Scientist: The target is a helix-turn-helix domain-containing protein from Actinomycetes: MLEQQYTPAEAAKIARRHVVTIRRDLVDKTLHGTQRVDGGRWLISEGCLSAYMAGAKCAHQAVTNVTPLRRSA

The starting binder is a nanobody: QVQLVESGGGLVQAGGSLRLSCTASGYISLRYYVAWYRQAPGKERELVAAIFNRDTTVYADSVKGRFTISRDNTKNTVSLQMDSLKPEDTAVYYCNALYRDERTGESDFFWGQGTQVTVSS

Computed backbone of the complex, before any changes:
Amino acid sequence: MLEQQYTPAEAAKIARRHVVTIRRDLVDKTLHGTQRVDGGRWLISEGCLSAYMAGAKCAHQAVTNVTPLRRSA
Amino acid sequence: QVQLVESGGGLVQAGGSLRLSCTASGYISLRYYVAWYRQAPGKERELVAAIFNRDTTVYADSVKGRFTISRDNTKNTVSLQMDSLKPEDTAVYYCNALYRDERTGESDFFWGQGTQVTVSS
């Protein structure tokens, strides 16, 4: 079955965050997402959303030279 | 209209097990995001477990190792197996599901009415 993509609004409901928080986390790369065009709508894969909910990194975020932030406030 | 129906709740002794089921009435498939939430009196509704369309799962820390979410697409059912139940698991358990209209791509989230789980010491 193909992996589903989620909008920031859907991700906000699933992760129980405000959509502003989801968008901020997309911009700062805490949550991985893609845009079809610059400044366009974001799409978030199931794998990245589920990792975000678990406080883990998805495959797109597994960068060995990046120090992750430890708090979300 | 889409309705989600929870079943399998009841009264059980601490250390016991229950199996909750969520089914959708009508034409809705439970093949997308489905989650179990719970709400104890005076508390906020909290996520218990979720399953995504490729069977990726997420669990609350408080239930990891004791609860298992699963899906049976042939029965259009999502289940929550609850083992090693504790009094603090006492709550109303709700099914929550993403519906996505495959023709338009539009989506919405639906809630069931809830099923009571009571764990006595």

Where do they meet?

Colleague: The site spans the target's N-terminal stretch through Y6, helical residues E10, K13 and I14, loop residue R16, and a helical patch around E46, S50 and M53. Numbering is sequential along each chain, with no antibody scheme. All structures and binding outcomes here are computed predictions, not measurements.

Scientist: What do F52L, D55M, L98A and F109H do to the nanobody?

Colleague: That mutant is predicted to bind far worse, and has no reliable pose. In the starting design, our baseline, F52 in CDR2 lies against the target's Y6, I14, E46, S50 and M53, and F109 in CDR3 against its E10, K13 and I14. D55 and L98 only graze the target. Losing the aromatic rings may matter, but no substitution is isolated.

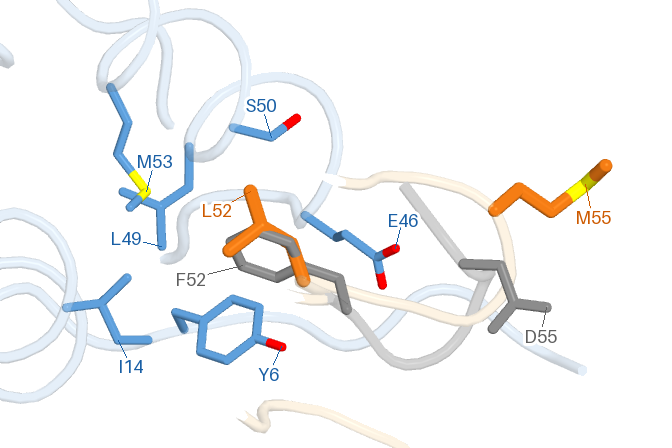
F52L and D55M laid onto the earlier pose near target Y6, I14, E46 and M53, with old side chains gray, new ones orange and target residues blue. These views use one predicted model apiece and draw its polar contacts as dashes; a bond that most other predictions lack is treated as absent in the text.

Scientist: And F52M alone?

Colleague: Predicted binding is again far worse. Methionine is hydrophobic but flexible, so this patch probably favors a broad, rigid ring, though the mutant cannot be placed with confidence.

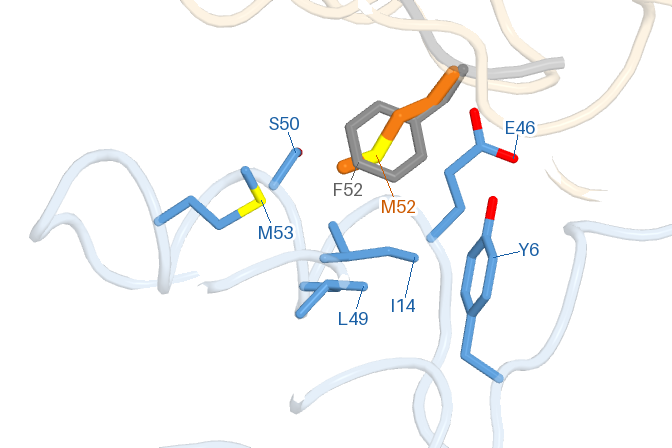
F52M beside target Y6, I14, E46, L49, S50 and M53.

Scientist: What about E102R with F109V, both in CDR3?

Colleague: The prediction is essentially unchanged, so the baseline stays. Neither residue at 102 holds a steady contact. Valine keeps target K13 but gives up E10 and I14. Gains elsewhere, including binder Y33 against target M53, may compensate.

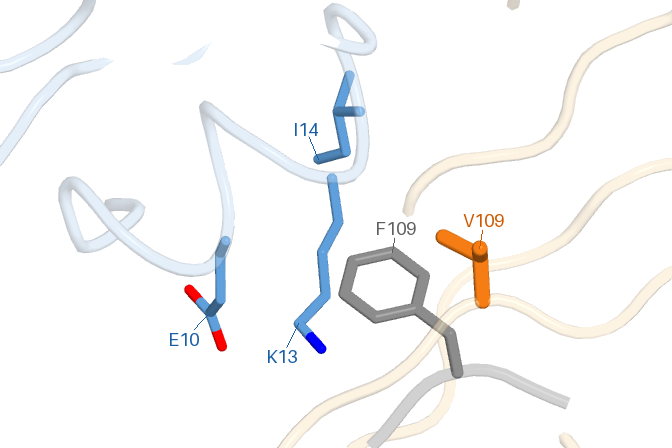
F109V beside target E10, K13 and I14.

Scientist: How do Y32D, N53D, L98V and R100Q fare?

Colleague: They are predicted to bind far worse, with no dependable placement. Binder Y32 and N53 normally rest on target Q4. R100 in CDR3 hydrogen-bonds to the target's Q4 and Q5 backbone and forms a salt bridge with its E10. Glutamine cannot keep that charge pair, and the new aspartates may suit an acidic site poorly.

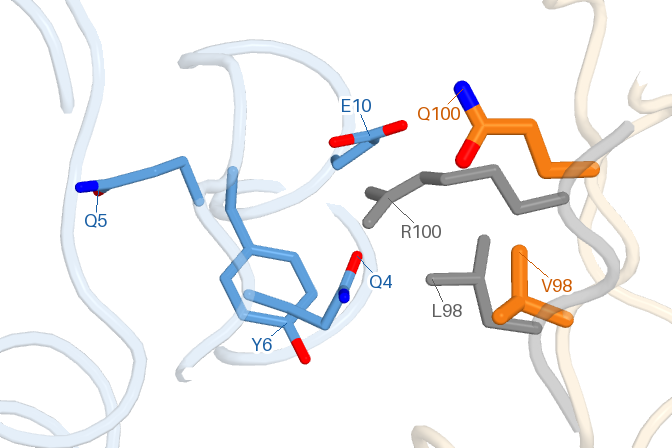
R100Q and L98V laid onto the earlier pose near target Q4, Q5, Y6 and E10.

Scientist: Take Y32P, T56V, L98F and D108S.

Colleague: This mutant is predicted to bind worse. Valine lacks the hydroxyl with which T56 in CDR2 can hydrogen-bond to target E46, and proline could distort CDR1 beside target Q4. With the pose uncertain, both remain guesses.

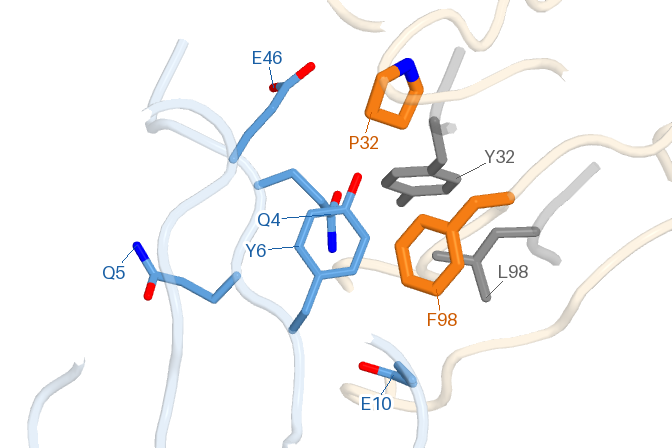
L98F and Y32P near target Q4, Q5, Y6, E10 and E46.

Scientist: And R31F, Y32W, N53K and S107F?

Colleague: Binding is predicted to be far worse, and no clear pose emerges. In the baseline, R31 touches target M1, Y32 and N53 meet target Q4, and S107 hydrogen-bonds to target E10. Phenylalanine cannot make that side-chain bond, and the added bulk may crowd the interface.

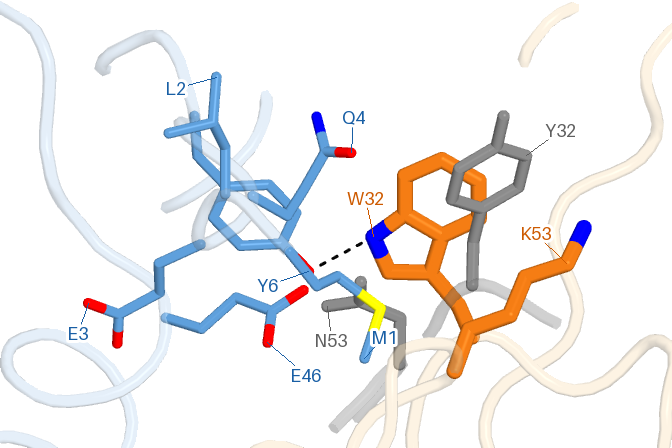
N53K and Y32W near target M1 through Q4, Y6 and E46.

Scientist: What happens with Y32N, N53S, R54Y and E102R?

Colleague: This mutant is predicted to bind better and becomes the baseline. In CDR2, Y54 keeps arginine's contacts with target L2, E3 and E46 while releasing M1, and S53 adds a backbone hydrogen bond to target E46. N32 now only brushes target Q4, and R102 has no lasting contact. The CDR2 changes look relevant, but this mutant cannot apportion credit.

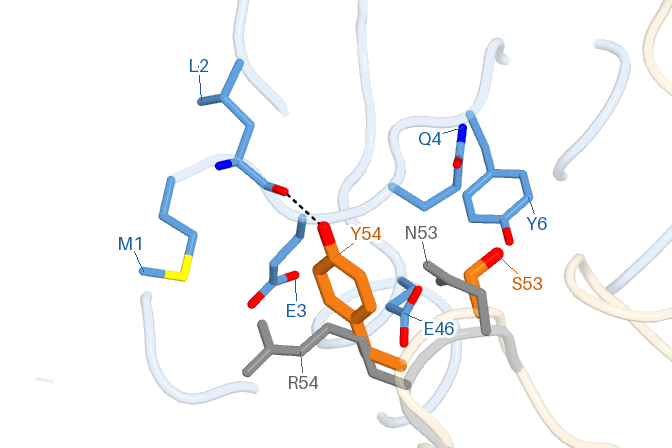
R54Y and N53S near target M1 through Q4, Y6 and E46.

Scientist: What does F109V do on this baseline?

Colleague: It is predicted to bind better, and it is kept. Valine retains target K13 and lets go of I14, while binder Y33 gains target M53. Perhaps the smaller side chain lets the loops settle closer. It made no clear difference alongside E102R earlier, so the background seems to matter.

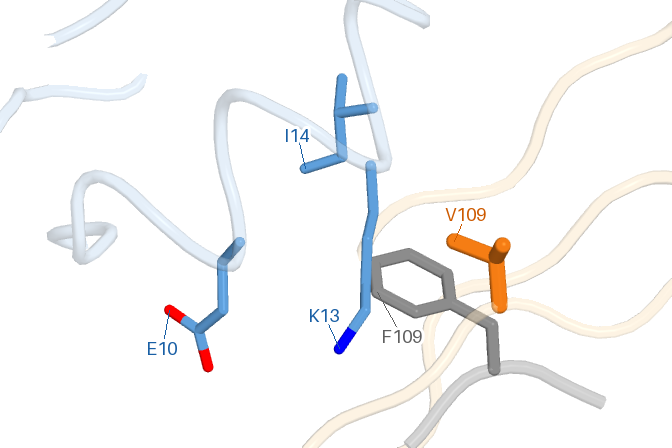
F109V with target E10, K13 and I14.

Scientist: Y54Q together with R100Y?

Colleague: The pair is predicted to bind far worse, without a trustworthy pose. It removes both the ring lying along target L2, E3, Q4 and E46 and the positive charge paired with target E10. Either loss could contribute.

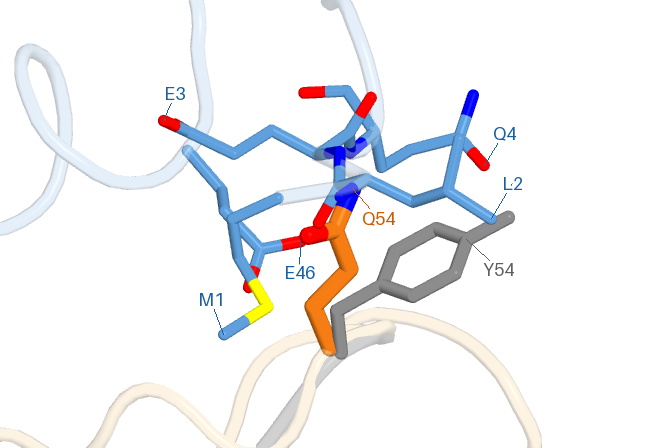
Y54Q laid onto the earlier pose near target M1 through Q4 and E46.

Scientist: And simply reverting, with Y54R?

Colleague: The reversion is predicted to bind worse. Arginine reaches target M1, hydrogen-bonds to the L2 backbone and keeps E46, but loses tyrosine's packing along L2, E3 and Q4. Binder F52 also slips off target I14. This isolates a preference for tyrosine, plausibly because its flat ring supports the target's N-terminal stretch.

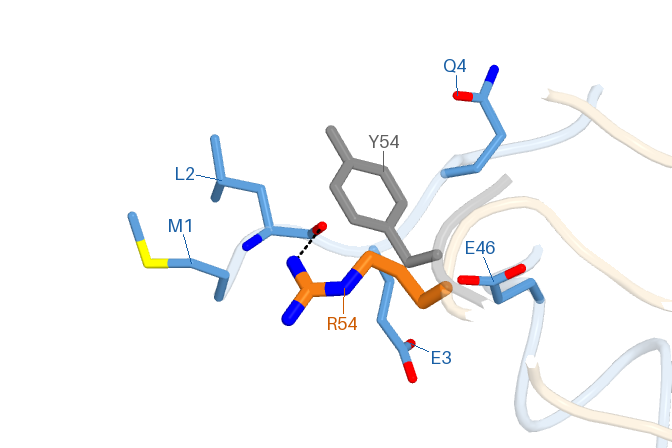
Y54R beside target M1 through Q4 and E46.

Scientist: How about Y54E, V58I, L98K and R100K?

Colleague: Far worse binding is predicted, with the pose unresolved. Glutamate brings negative charge toward target E3 and E46, and K98 puts a charge where leucine now rests on target Y6 and E10. K100 stays positive but may not reproduce arginine's hydrogen bonds.

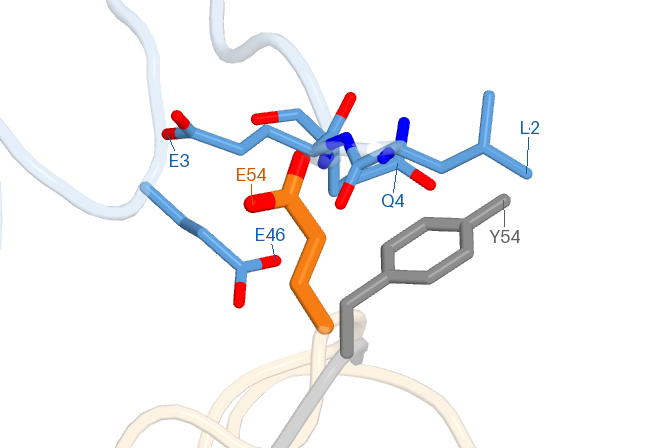
Y54E laid onto the earlier pose near target L2, E3, Q4 and E46.

Scientist: What do Y33V and V58D give?

Colleague: They are predicted to bind far worse. Y33 in CDR1 covers target I14 and M53, and V58 in CDR2 sits on target S50. No convincing pose results, but valine probably falls short of that hydrophobic surface, and aspartate would be costly to bury.

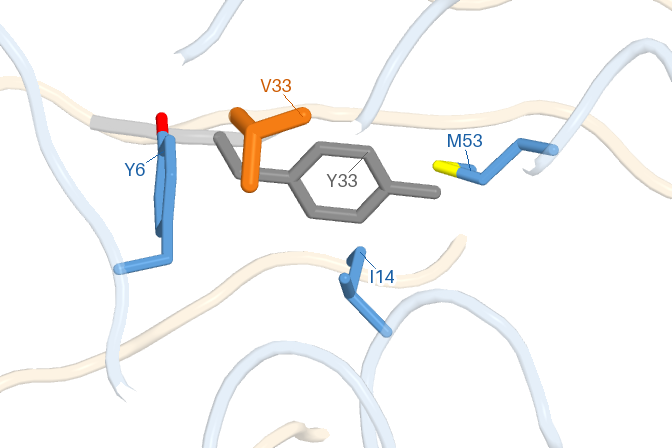
Y33V beside target Y6, I14 and M53.

Scientist: And F52Y with V58R?

Colleague: Predicted binding is far worse, and the placement is uncertain. F52 is surrounded by target Y6, I14, E46, L49, S50 and M53, which may leave no room for a hydroxyl. A long arginine replacing valine against target S50 could equally be responsible.

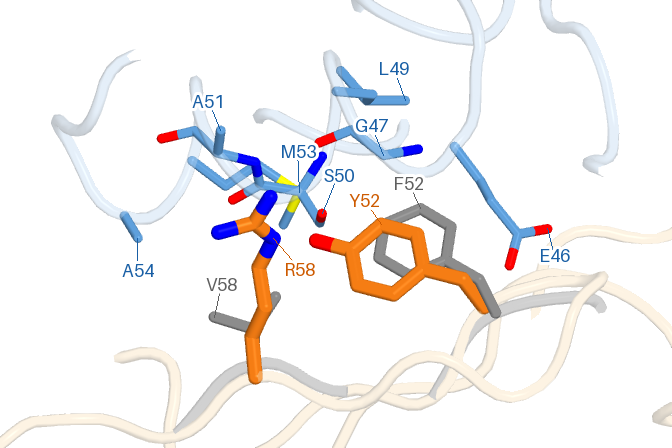
F52Y and V58R laid onto the earlier pose near target E46, L49, S50, M53 and A54.

Scientist: What about S29N and D55N?

Colleague: This mutant is predicted to bind better, and both substitutions join the baseline. Position 29 has no steady contact either way, and 55 only skims target E46. Elsewhere, binder N32 gains a hydrogen bond to target Y6, while R100 loses its packing against target Q4. Removing a negative charge near target E46 may help, though the direct contacts don't explain the gain.

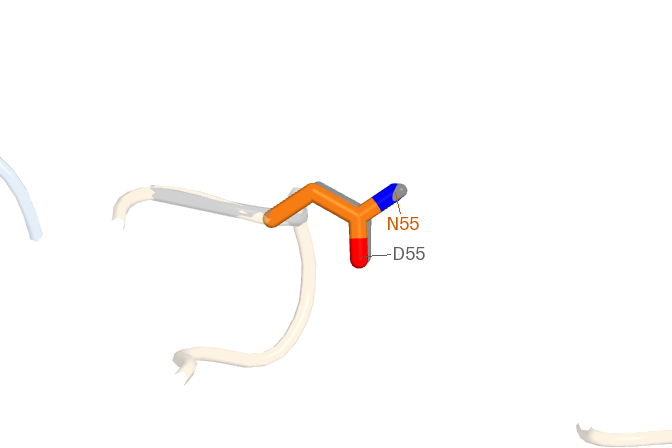
D55N, with no target residue close enough to draw.

Scientist: And R31D with D101S?

Colleague: Better binding is predicted, so both carry forward. Neither position holds a steady target contact before or after. Binder S53 and R100 gain hydrogen bonds to target Q4, which suggests an indirect effect on the loops.

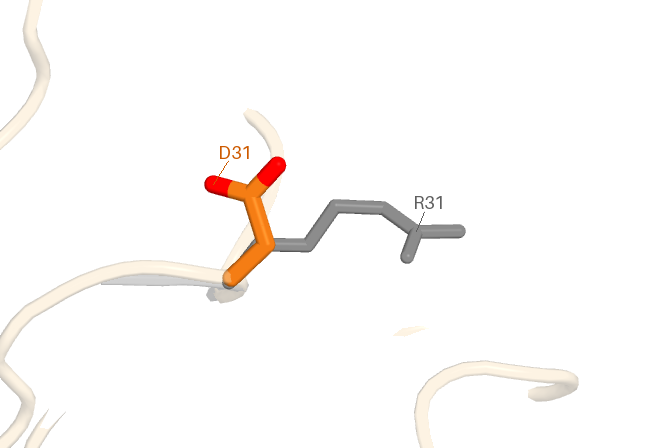
R31D, with no target residue near enough to show.

Scientist: What does Y54E do by itself?

Colleague: It is predicted to bind far worse. Glutamate keeps the backbone hydrogen bond and packing with target E46 but loses L2, E3 and Q4. The hydrogen bonds from binder S53 and R100 to target Q4 vanish too. Losing the ring, perhaps compounded by charge repulsion, seems to release the target's N-terminal stretch.

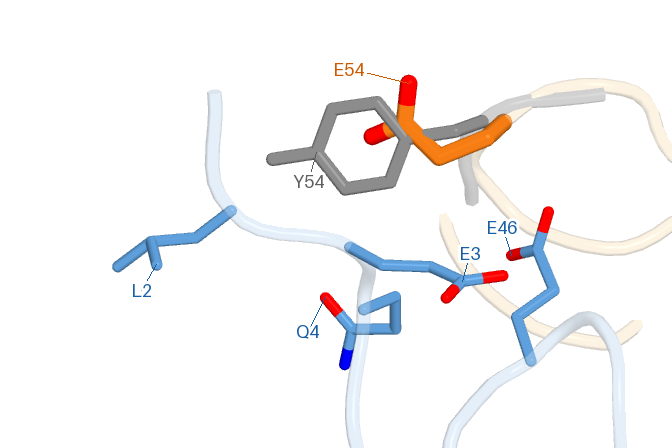
Y54E beside target L2, E3, Q4 and E46.

Scientist: How do F52L and S107G fare?

Colleague: The prediction is far worse binding, with no credible pose. Leucine probably underfills the patch around target Y6, I14 and M53. Glycine removes the hydroxyl that bonds to target E10 and may loosen CDR3, where S107 also makes a backbone hydrogen bond to target K13.

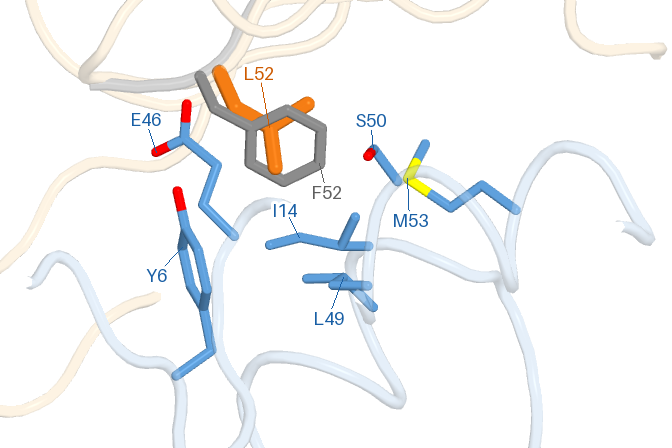
F52L among target Y6, I14, E46, L49, S50 and M53.

Scientist: And T56R with D108Q?

Colleague: That mutant is predicted to bind far worse. R56 gains a salt bridge with target E3 and lies against E46, G47 and S50, but threonine's side-chain and backbone hydrogen bonds to target E46 are gone. Q108 loses only a glancing contact with target K13. The new salt bridge apparently cannot repay those losses.

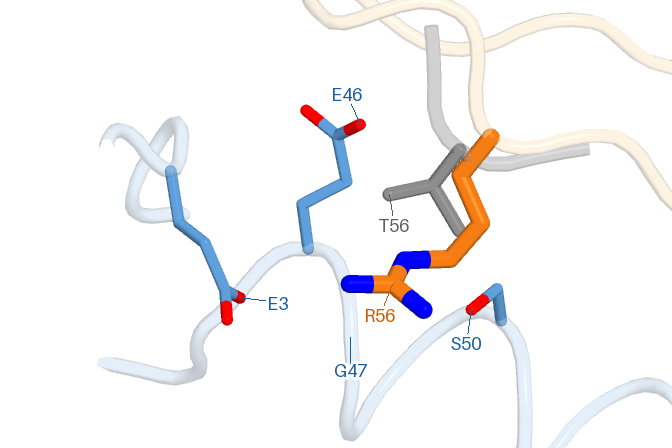
T56R beside target E3, E46, G47 and S50.

Scientist: Which design is best overall?

Colleague: The one carrying S29N, R31D, Y32N, N53S, R54Y, D55N, D101S, E102R and F109V. It is predicted to bind far better than the start, with a confidently modeled interface: QVQLVESGGGLVQAGGSLRLSCTASGYINLDNYVAWYRQAPGKERELVAAIFSYNTTVYADSVKGRFTISRDNTKNTVSLQMDSLKPEDTAVYYCNALYRSRRTGESDVFWGQGTQVTVSS

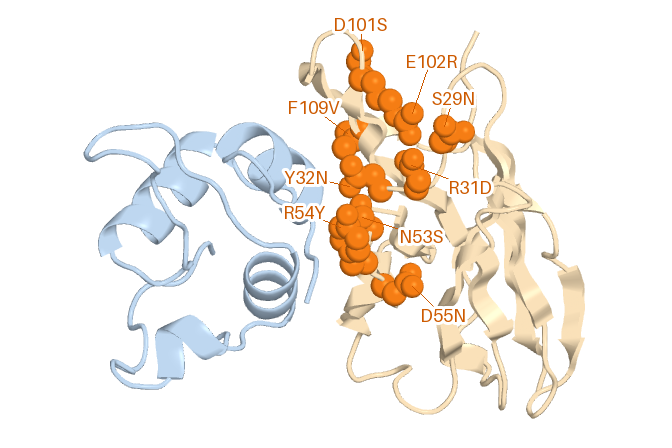
The final complex, with the target pale blue, the binder pale orange and side chains that differ from the start as orange spheres.

Scientist: So what does this target want from a binder?

Colleague: The predictions favor an aromatic core: F52 in the patch around target Y6, I14 and M53, and Y54 along target L2 through Q4. Single substitutions support both, as well as a compact V109 against target K13 in the later background.

They also favor keeping Y33 over target I14 and M53, a small nonpolar V58 on target S50, and polar partners for the target's glutamates: T56 for E46, and R100 and S107 for E10. That evidence is softer, since those positions change only in combination. The changes to avoid are replacing the ring at 52 with an aliphatic chain, putting either charge at 54, and trading established hydrogen bonds for bulk or a new salt bridge.